Changing a nanobody against a TfoX/Sxy family protein, round by round

The target is a TfoX/Sxy family protein from a Thermoleophilia bacterium.

Target sequence: MSPGTGAPEGMRNIGPTTAKWLTEVGIDSPERLRRVGAAEAYRMIKAWRPWDVTLILLWALEGAINDIDWIDVSPERRLELRREVDEVEPD

Starting nanobody, the binder: EVQLQASGGGLVQAGGSLRLSCAASRSIADVYLAGWYRQAPGKQRELVASINSNDSTNYPDSVKGRFAISRDNAENTVYLQMNSLKPEDTAVYYCNTLSIGSRSFWGQGTQVTVSS

The predicted pose of the binder on its target:
Amino acid sequence: MSPGTGAPEGMRNIGPTTAKWLTEVGIDSPERLRRVGAAEAYRMIKAWRPWDVTLILLWALEGAINDIDWIDVSPERRLELRREVDEVEPD
Amino acid sequence: EVQLQASGGGLVQAGGSLRLSCAASRSIADVYLAGWYRQAPGKQRELVASINSNDSTNYPDSVKGRFAISRDNAENTVYLQMNSLKPEDTAVYYCNTLSIGSRSFWGQGTQVTVSS
């Protein structure tokens, strides 16, 4: 049985805290995170608990999906992700 | 689209209690998250309680231990029990629900005024 719940050894950039948050908002596997995407996952976590959530989380989620370190998410991709987050934000 | 209507606010003495209700226009059985927010004059809207599909909850330190969120899927309703109220809790209170890929709209809030 795969840990399937975003366990730290399952995805790059995803530590125990982020894995817990993903599971708590219904993103309970690497496959689900890839389907949902970084921007939507970030939006769900911020709605769940907004305190101390920074853009580093957004980069970490994107890197996890693409199996790259969050530091290596390109500036162009970071701008795209910020636009996606703003477009889906509730009022 | 889902409409949410918060009710149950009012004027209450410091130390008192209120229970807010949030009625949804459609079923909330598939909702991943529900939350209560408040906005005081001149301040940004802030989350004061959230609940997920497993009934786990989150609260900011300012209300932890005093506020309790719950939900009743059969009634399509989310609740906020507010105890030990303080004047700084005075605000308009709003509810919201969220699922992956879904939007909800903010409805009218309910005014809570806590007198000293």
């Amino acid at each position: 049985m795969s840990p399937g719940t975003g366990a730290p050894e399952g995805m790059r950039n995803i530590g125990p805290t982020t894995a817990k948050w993903l599971t708590e908002v219904g993103i309970d596997s690497p496959e689900r995170l890839r389907r949902v995407g970084a921007a939507e996952a970030y939006r769900m976590i911020k709605a769940w608990r907004p305190w101390d959530v920074t853009l580093i989380l957004l980069w970490a989620l994107e890197g996890a999906i693409n199996d790259i370190d969050w530091i290596d998410v390109s500036p162009e991709r970071r701008l795209e992700l910020r636009r996606e987050v703003d477009e889906v934000e509730p009022d | 689209e889902v409409q949410l209507q918060a009710s149950g606010g009012g004027l209450v003495q410091a130390g008192g209690s209120l229970r807010l209700s949030c009625a949804a226009s459609r079923s909330i059985a598939d909702v991943y998250l529900a939350g209560w927010y408040r906005q005081a004059p001149g301040k940004q809207r802030e989350l004061v309680a959230s609940i997920n599909s497993n009934d786990s909850t989150n609260y900011p330190d300012s209300v932890k231990g005093r506020f309790a969120i719950s939900r009743d899927n059969a009634e399509n309703t989310v609740y906020l029990q507010m105890n030990s109220l303080k004047p700084e809790d005075t605000a308009v209170y709003y509810c919201n629900t969220l699922s992956i890929g879904s939007r909800s709209f903010w409805g009218q809030g309910t005014q809570v005024t806590v007198s000293s």

Every structure and every shift in binding described here is computed, not measured at the bench. Residues are numbered in order along each chain.

1. What does one carbon less do at the tip of the binder's CDR3? The change is I100→V. In the starting design, I100 packs against the target's V36 and M44. The shorter side chain is expected to reduce affinity, so I100 stays. V100 only grazes the target's V36, E40 and M44, and the binder's Y32 loses its packing on the target's V25 and G26. Valine is probably too small to fill the space that isoleucine fills.

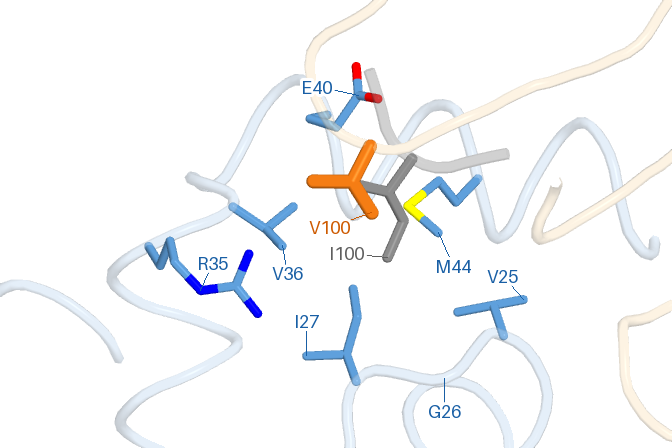
Close-up of I100→V, with the old side chain in gray, the new one in orange and target residues, including V36, E40 and M44, in blue. Only one of the repeated predictions is pictured each time, with dashes for its possible hydrogen bonds; some don't hold up in repeat predictions, and the text doesn't count them.

2. Could large aromatic rings serve CDR3 better? This round makes two changes together, L98→Y and I100→W. L98 rests on the target's M44, and I100 on V36 and M44. Affinity is expected to drop with the pair, and the working design is still the starting one. W100 keeps both of its contacts, but Y98 moves to the target's A47. Nearby, the binder's Y32 lets go of G26, and L33 lets go of V25 and M44. The added bulk may push these neighbors aside, though the round cannot say which ring is responsible.

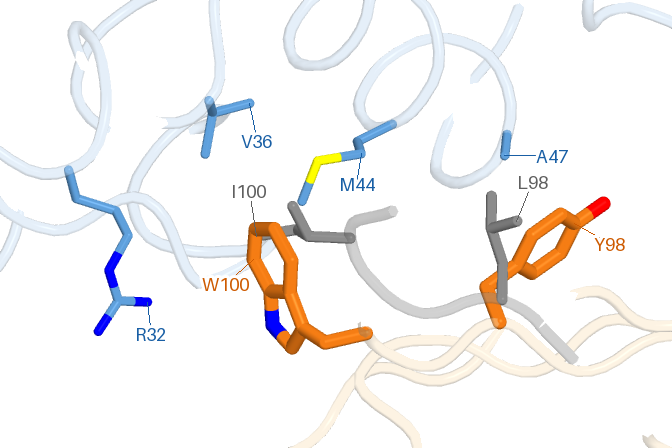
Close-up of L98→Y and I100→W, the old binder laid onto the new pose, with the target's R32, V36, M44 and A47.

3. Does a CDR3 residue matter if it has no lasting contact with the target? N96 is such a residue, and the change is N96→Q, which keeps the same amide group on a longer side chain. A large loss of affinity is expected, and N96 is kept. The model cannot place Q96 with any certainty. Since N96 makes no steady contact to lose, the contacts do not explain the result.

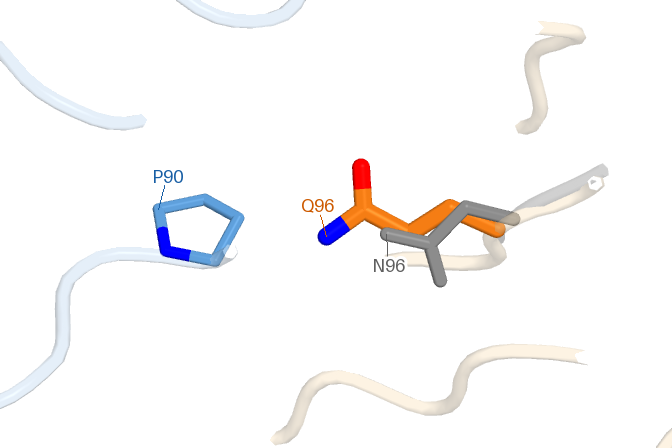
Close-up of N96→Q, with the target's P90.

4. What if position 100 becomes partly polar? Here the change is I100→T, again replacing a side chain that packs on the target's V36 and M44. The prediction is a severe reduction in affinity, and the working design does not change. T100 holds no lasting contact. The binder's Y32 loses V25, and the backbone hydrogen bond from the binder's G101 to the target's E40 disappears. Threonine is smaller than isoleucine and carries a hydroxyl, which likely suits a nonpolar patch poorly.

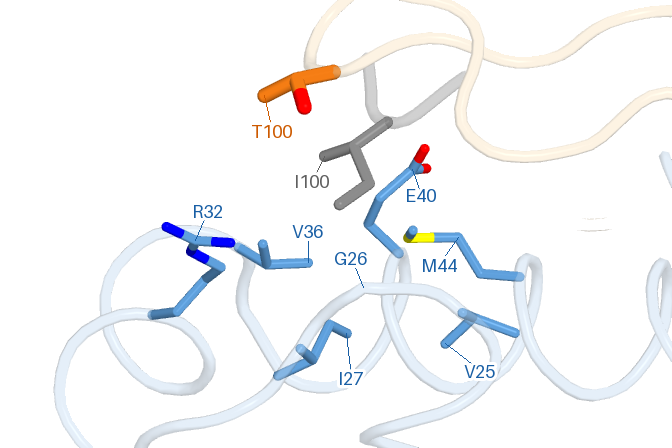
Close-up of I100→T, with target residues including V25, V36, E40 and M44.

5. Can CDR2 make more of the target's W48? S56 sits there and packs lightly on that tryptophan, and the change is S56→L. It is expected to enhance affinity, so L56 is carried forward into the working design. The new side chain packs on both E24 and W48 of the target. Leucine offers more nonpolar surface than serine, which probably suits the broad face of a tryptophan.

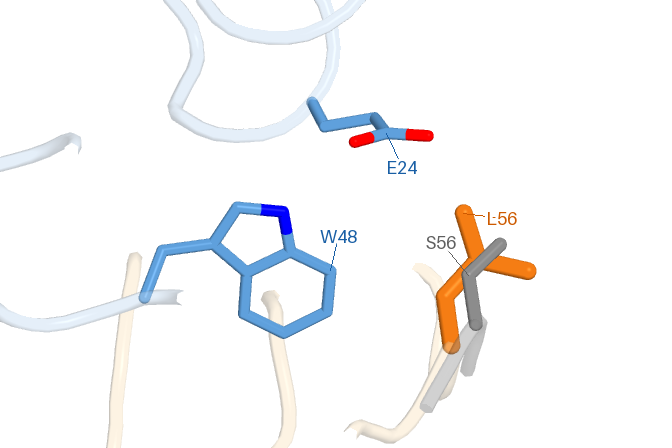
Close-up of S56→L, with the target's E24 and W48.

6. Does valine at position 100 fare differently now that L56 is in place? I100→V is tried again, on a working design where I100 packs on the target's G26, V36 and M44. Affinity is expected to fall sharply, and isoleucine stays. V100 keeps no steady contact, while the binder's Y32 loses G26 and its L33 loses V25 and M44. As before, the likely reason is that valine is too short to reach what isoleucine reaches.

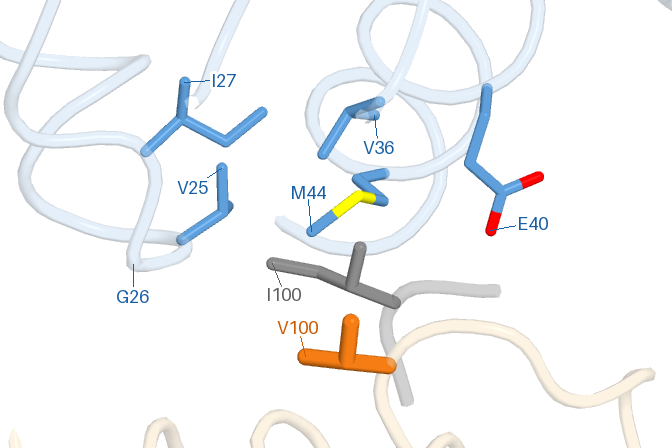
Close-up of I100→V on the design carrying L56, with target residues including G26, V36 and M44.

7. How does the far side of the CDR3 tip respond to charge? Two changes come together, G101→K and S102→E. G101 makes a backbone hydrogen bond to the target's E40, and S102 only brushes that same residue. Together they are expected to reduce affinity greatly, and neither is kept. Neither K101 nor E102 holds a lasting contact, and the bond to E40 is gone. An acidic side chain beside the acidic E40 may be repelled, but the pair leaves each change's share unknown.

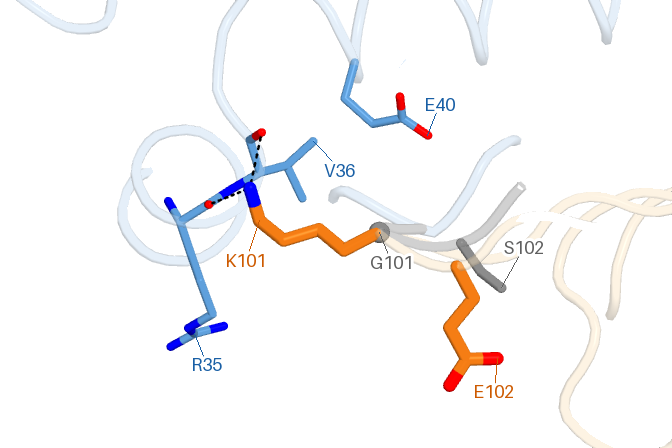
Close-up of G101→K and S102→E, with the target's R35, V36 and E40.

8. Would an aromatic ring in CDR2 stack usefully near W48? The change is N52→F. N52 packs on the target's W48, and its side chain hydrogen-bonds to the backbone of E24. The computed effect is a large loss of affinity, so N52 remains. No reliable position emerges for F52. Phenylalanine cannot make the hydrogen bond that asparagine makes, which is a plausible part of the cost.

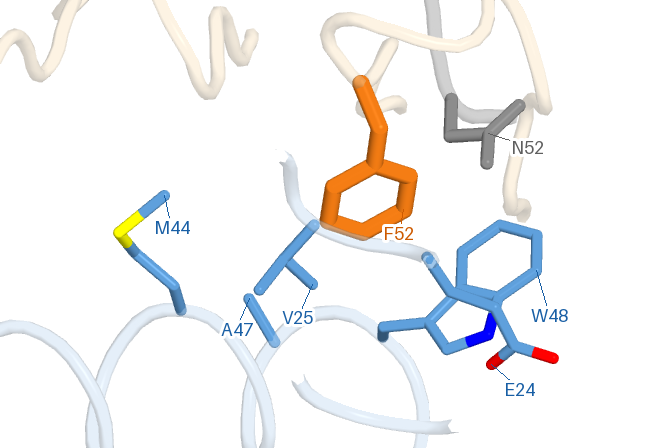
Close-up of N52→F, with target residues including E24, M44 and W48.

9. What follows from swapping polarity at two central positions, with L33→Q in CDR1 and S50→F in CDR2? L33 packs on the target's V25, M44, A47 and W48. S50 packs on W48, and its side chain hydrogen-bonds to that residue's backbone. With both changed, affinity is expected to be far lower, and the working design stands. The model settles on no dependable placement for either new residue. A polar glutamine probably fits L33's nonpolar surroundings badly, but the round does not separate it from the bulky F50.

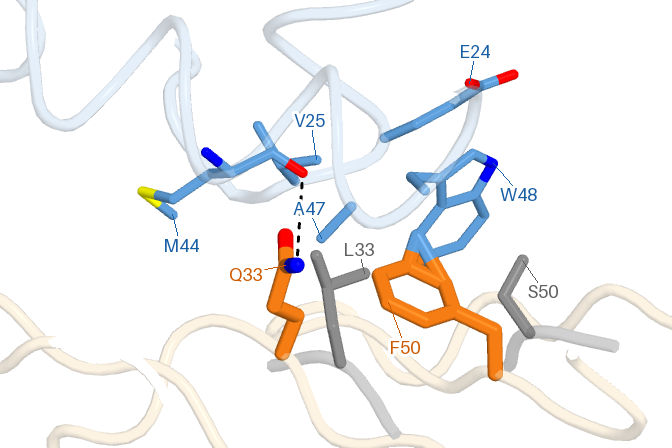
Close-up of L33→Q and S50→F, with target residues including V25, M44, A47 and W48.

10. Does CDR1 need its tyrosine? In the working design Y32 packs on the target's G26, and the change is Y32→H. This one is expected to enhance affinity, and H32 joins L56 in the working design. The new side chain packs on M44 instead of G26. Histidine's ring is smaller than tyrosine's and may settle more easily here, though one contact traded for another is a thin explanation.

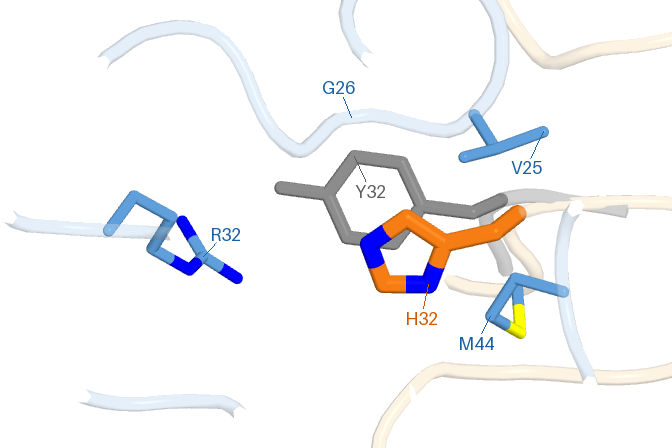
Close-up of Y32→H, with the target's V25, G26, R32 and M44.

11. Can a new aromatic ring at position 99 make up for a shorter residue at 100? The changes are S99→F and I100→V, both in CDR3. S99 makes a backbone hydrogen bond to the target's R43, and I100 packs on V36 and M44. A steep drop in affinity is predicted, and both changes are dropped. F99 merely skims E40, and V100 keeps only M44. The binder's H32 loses M44, and its L33 loses A47. The smaller valine again gives up packing, but F99 may contribute too.

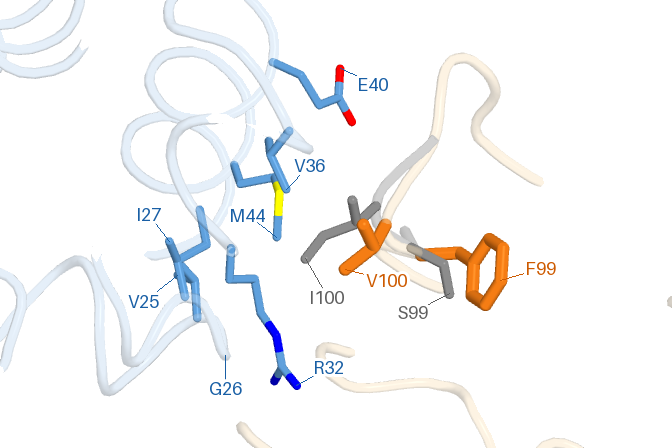
Close-up of S99→F and I100→V, with target residues including V36, E40 and M44.

12. And if S99→F is made alone, with I100 left in place? S99 still starts with its backbone hydrogen bond to the target's R43. By itself, the change is expected to reduce affinity, so S99 stays. F99 lies loosely near E40, R43 and M44, and the bond to R43 is lost, even though the binder's I100 gains packing on G26. The bulky ring may keep the loop's backbone from its partner.

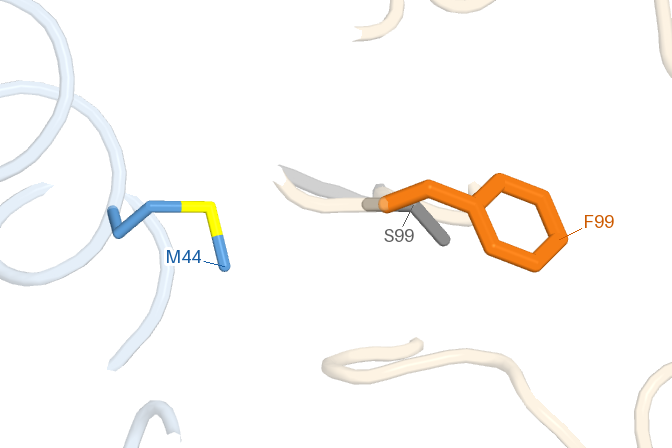
Close-up of S99→F, with the target's M44.

13. Is a purely nonpolar ring welcome at position 32? This round pairs H32→F with I100→V. H32 packs on the target's M44, and I100 on V36 and M44. Much weaker affinity is expected from the combination, and the working design keeps H32 and I100. F32 and V100 both pack on M44, but contact with V36 is gone. Valine's smaller size could account for that missing contact, while the effect of F32 itself stays unresolved.

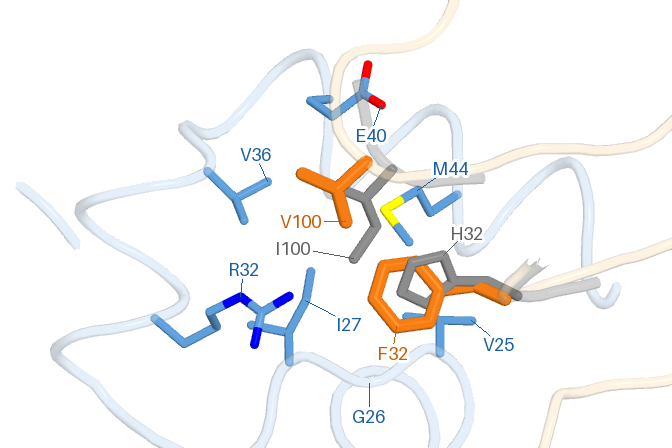
Close-up of H32→F and I100→V, with target residues including V36, E40 and M44.

14. Does the side chain at position 102 matter? S102, late in CDR3, now makes a backbone hydrogen bond to the target's R43, and the change is S102→N. Affinity is expected to stay about where it is, and the working design keeps serine. N102 makes the same backbone bond. Because that bond does not use the side chain, swapping one small, uncharged polar residue for another probably costs little.

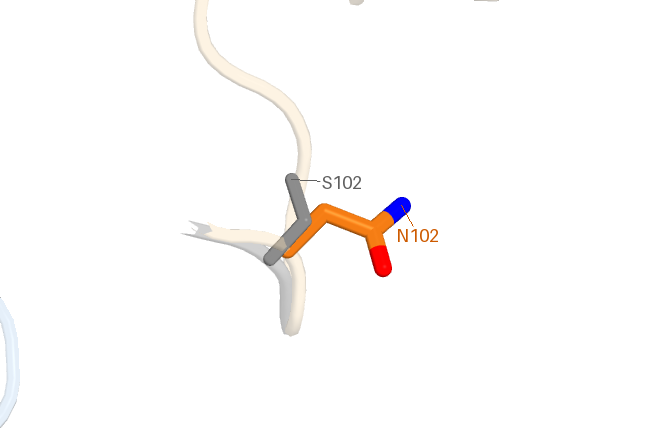
Close-up of S102→N, where no target residue is close enough to be drawn.

15. What about CDR2 residues at the edge of the contact? The two changes are I51→A and Y59→H. I51 just reaches the target's W48, and Y59 just reaches W51. Little or no shift in affinity is expected from the pair, which is not carried forward. A51 and H59 make the same glancing contacts as before. Side chains that contribute so little probably have little to lose.

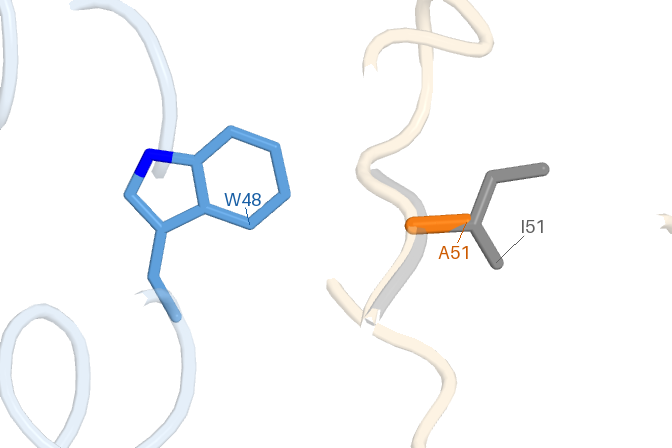
Close-up of I51→A, with the target's W48.

16. Can branched side chains improve these loops? Y59→V in CDR2 comes with L98→I in CDR3. Y59 lightly meets the target's W51, and L98 packs on R43 and M44. The two together are expected to enhance affinity, so V59 and I98 both enter the working design. V59 still meets W51 only lightly, and I98 packs on M44 but no longer on R43. The contacts do not explain the gain, and the round does not show which change brings it.

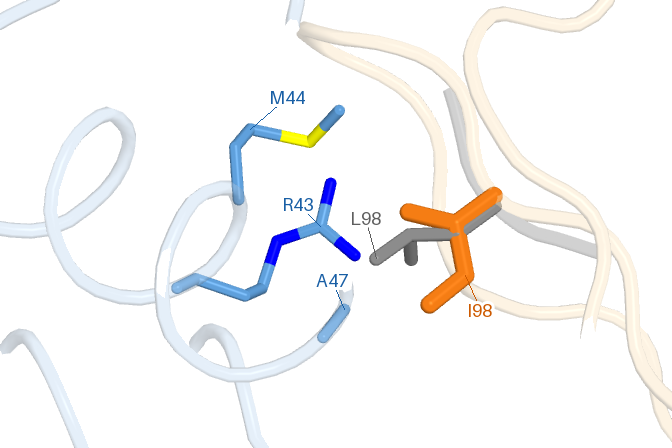
Close-up of L98→I, with the target's R43, M44 and A47.

17. How does lysine at position 101 behave without a glutamate next to it? The change is G101→K, where G101 makes its backbone hydrogen bond to the target's E40. Reduced affinity is expected, and glycine stays. Yet K101 keeps that bond, packs on V36 and E40, and adds a side-chain hydrogen bond to the backbone of R35. The binder's W106 also gains a hydrogen bond to the target's D91. The contacts alone would suggest a gain, so they do not explain the loss.

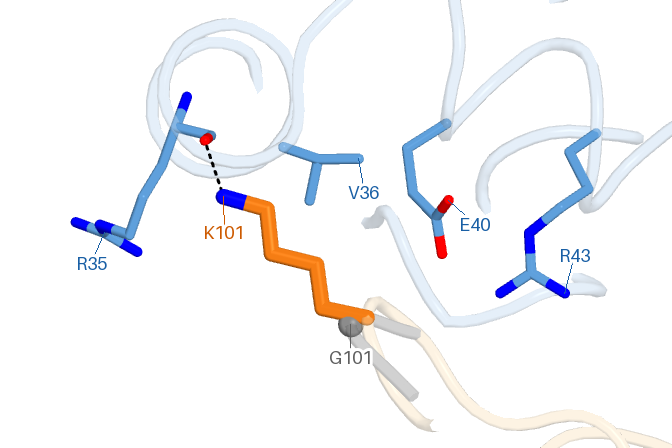
Close-up of G101→K, with the target's R35, V36, E40 and R43.

18. What do a new charge in CDR2 and a single added methyl in CDR3 do together? The changes are S50→D and G101→A. S50 packs on the target's W48 and hydrogen-bonds to its backbone, and G101 bonds through its own backbone to E40. The pair is expected to reduce affinity heavily, and neither change is kept. Neither new residue can be placed with confidence. A negative charge against the largely nonpolar W48 may be unfavorable, but A101 could share the blame.

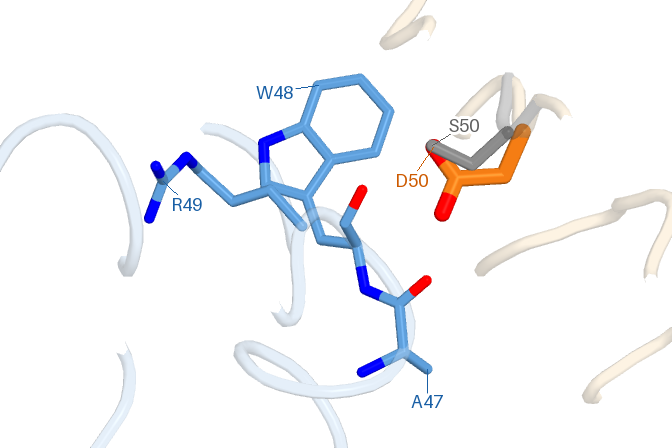
Close-up of S50→D, the variant laid onto the earlier design's pose, with the target's A47, W48 and R49.

19. Is the hydroxyl at position 50 needed at all? S50→A removes it, and with it the means to hydrogen-bond to the backbone of the target's W48. Affinity is expected to hold nearly steady, and the working design keeps S50. A50 still packs on W48, and the binder's N58 gains a hydrogen bond to the target's R49. That new bond may offset the lost one.

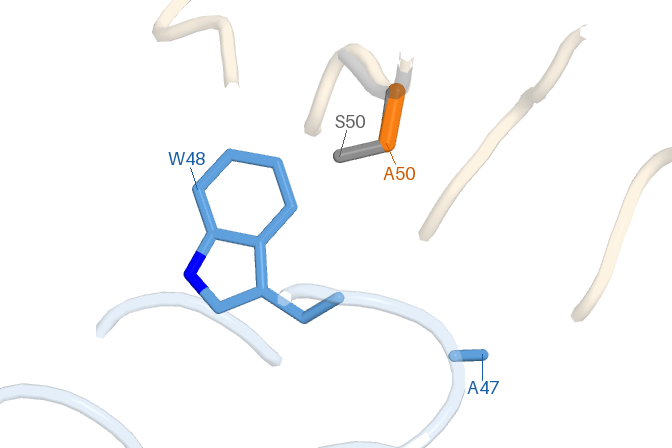
Close-up of S50→A, with the target's A47 and W48.

The best design overall is the working design after round 16, which carries Y32→H, S56→L, Y59→V and L98→I. Its affinity is expected to be far higher than that of the starting nanobody.

Final design: EVQLQASGGGLVQAGGSLRLSCAASRSIADVHLAGWYRQAPGKQRELVASINSNDLTNVPDSVKGRFAISRDNAENTVYLQMNSLKPEDTAVYYCNTISIGSRSFWGQGTQVTVSS

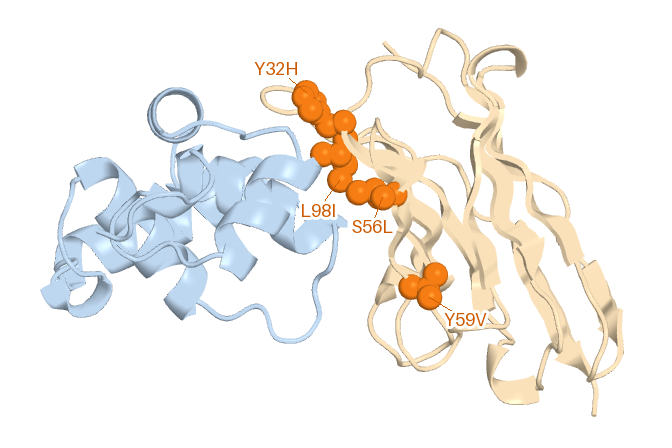
The whole final complex, with the target in pale blue, the binder in pale orange and the side chains that differ from the start as orange spheres.

What does this target want from a binder? The predictions favor a nonpolar center with well-placed hydrogen bonds around it. Around the target's V36 and M44, position 100 wants isoleucine: valine loses alone and in company, threonine loses alone, and tryptophan loses in a pair. L33 packs at the center of the site, and its one replacement, a polar one, fails alongside another change.

Over the target's W48, leucine at 56 is favored, and N52 should keep its hydrogen bond to the backbone of E24. Position 50 accepts serine or alanine, while phenylalanine and aspartate there appear only in failing pairs. Histidine at 32 is favored over tyrosine. Isoleucine at 98 and valine at 59 are favored only as a pair.

Near the target's E40 and R43, the CDR3 backbone does much of the bonding. Glycine at 101 and a small residue at 99 are the safer choices, since lysine and phenylalanine there each lose on their own. Position 102 accepts serine or asparagine, and glutamate there is doubtful, having been tried only beside K101. N96 is best left alone, even though its contacts do not show why. L47, N58 and P60 cover the target's P50 and W51 in the final model, but no round tests them, so keeping them is simply the cautious choice.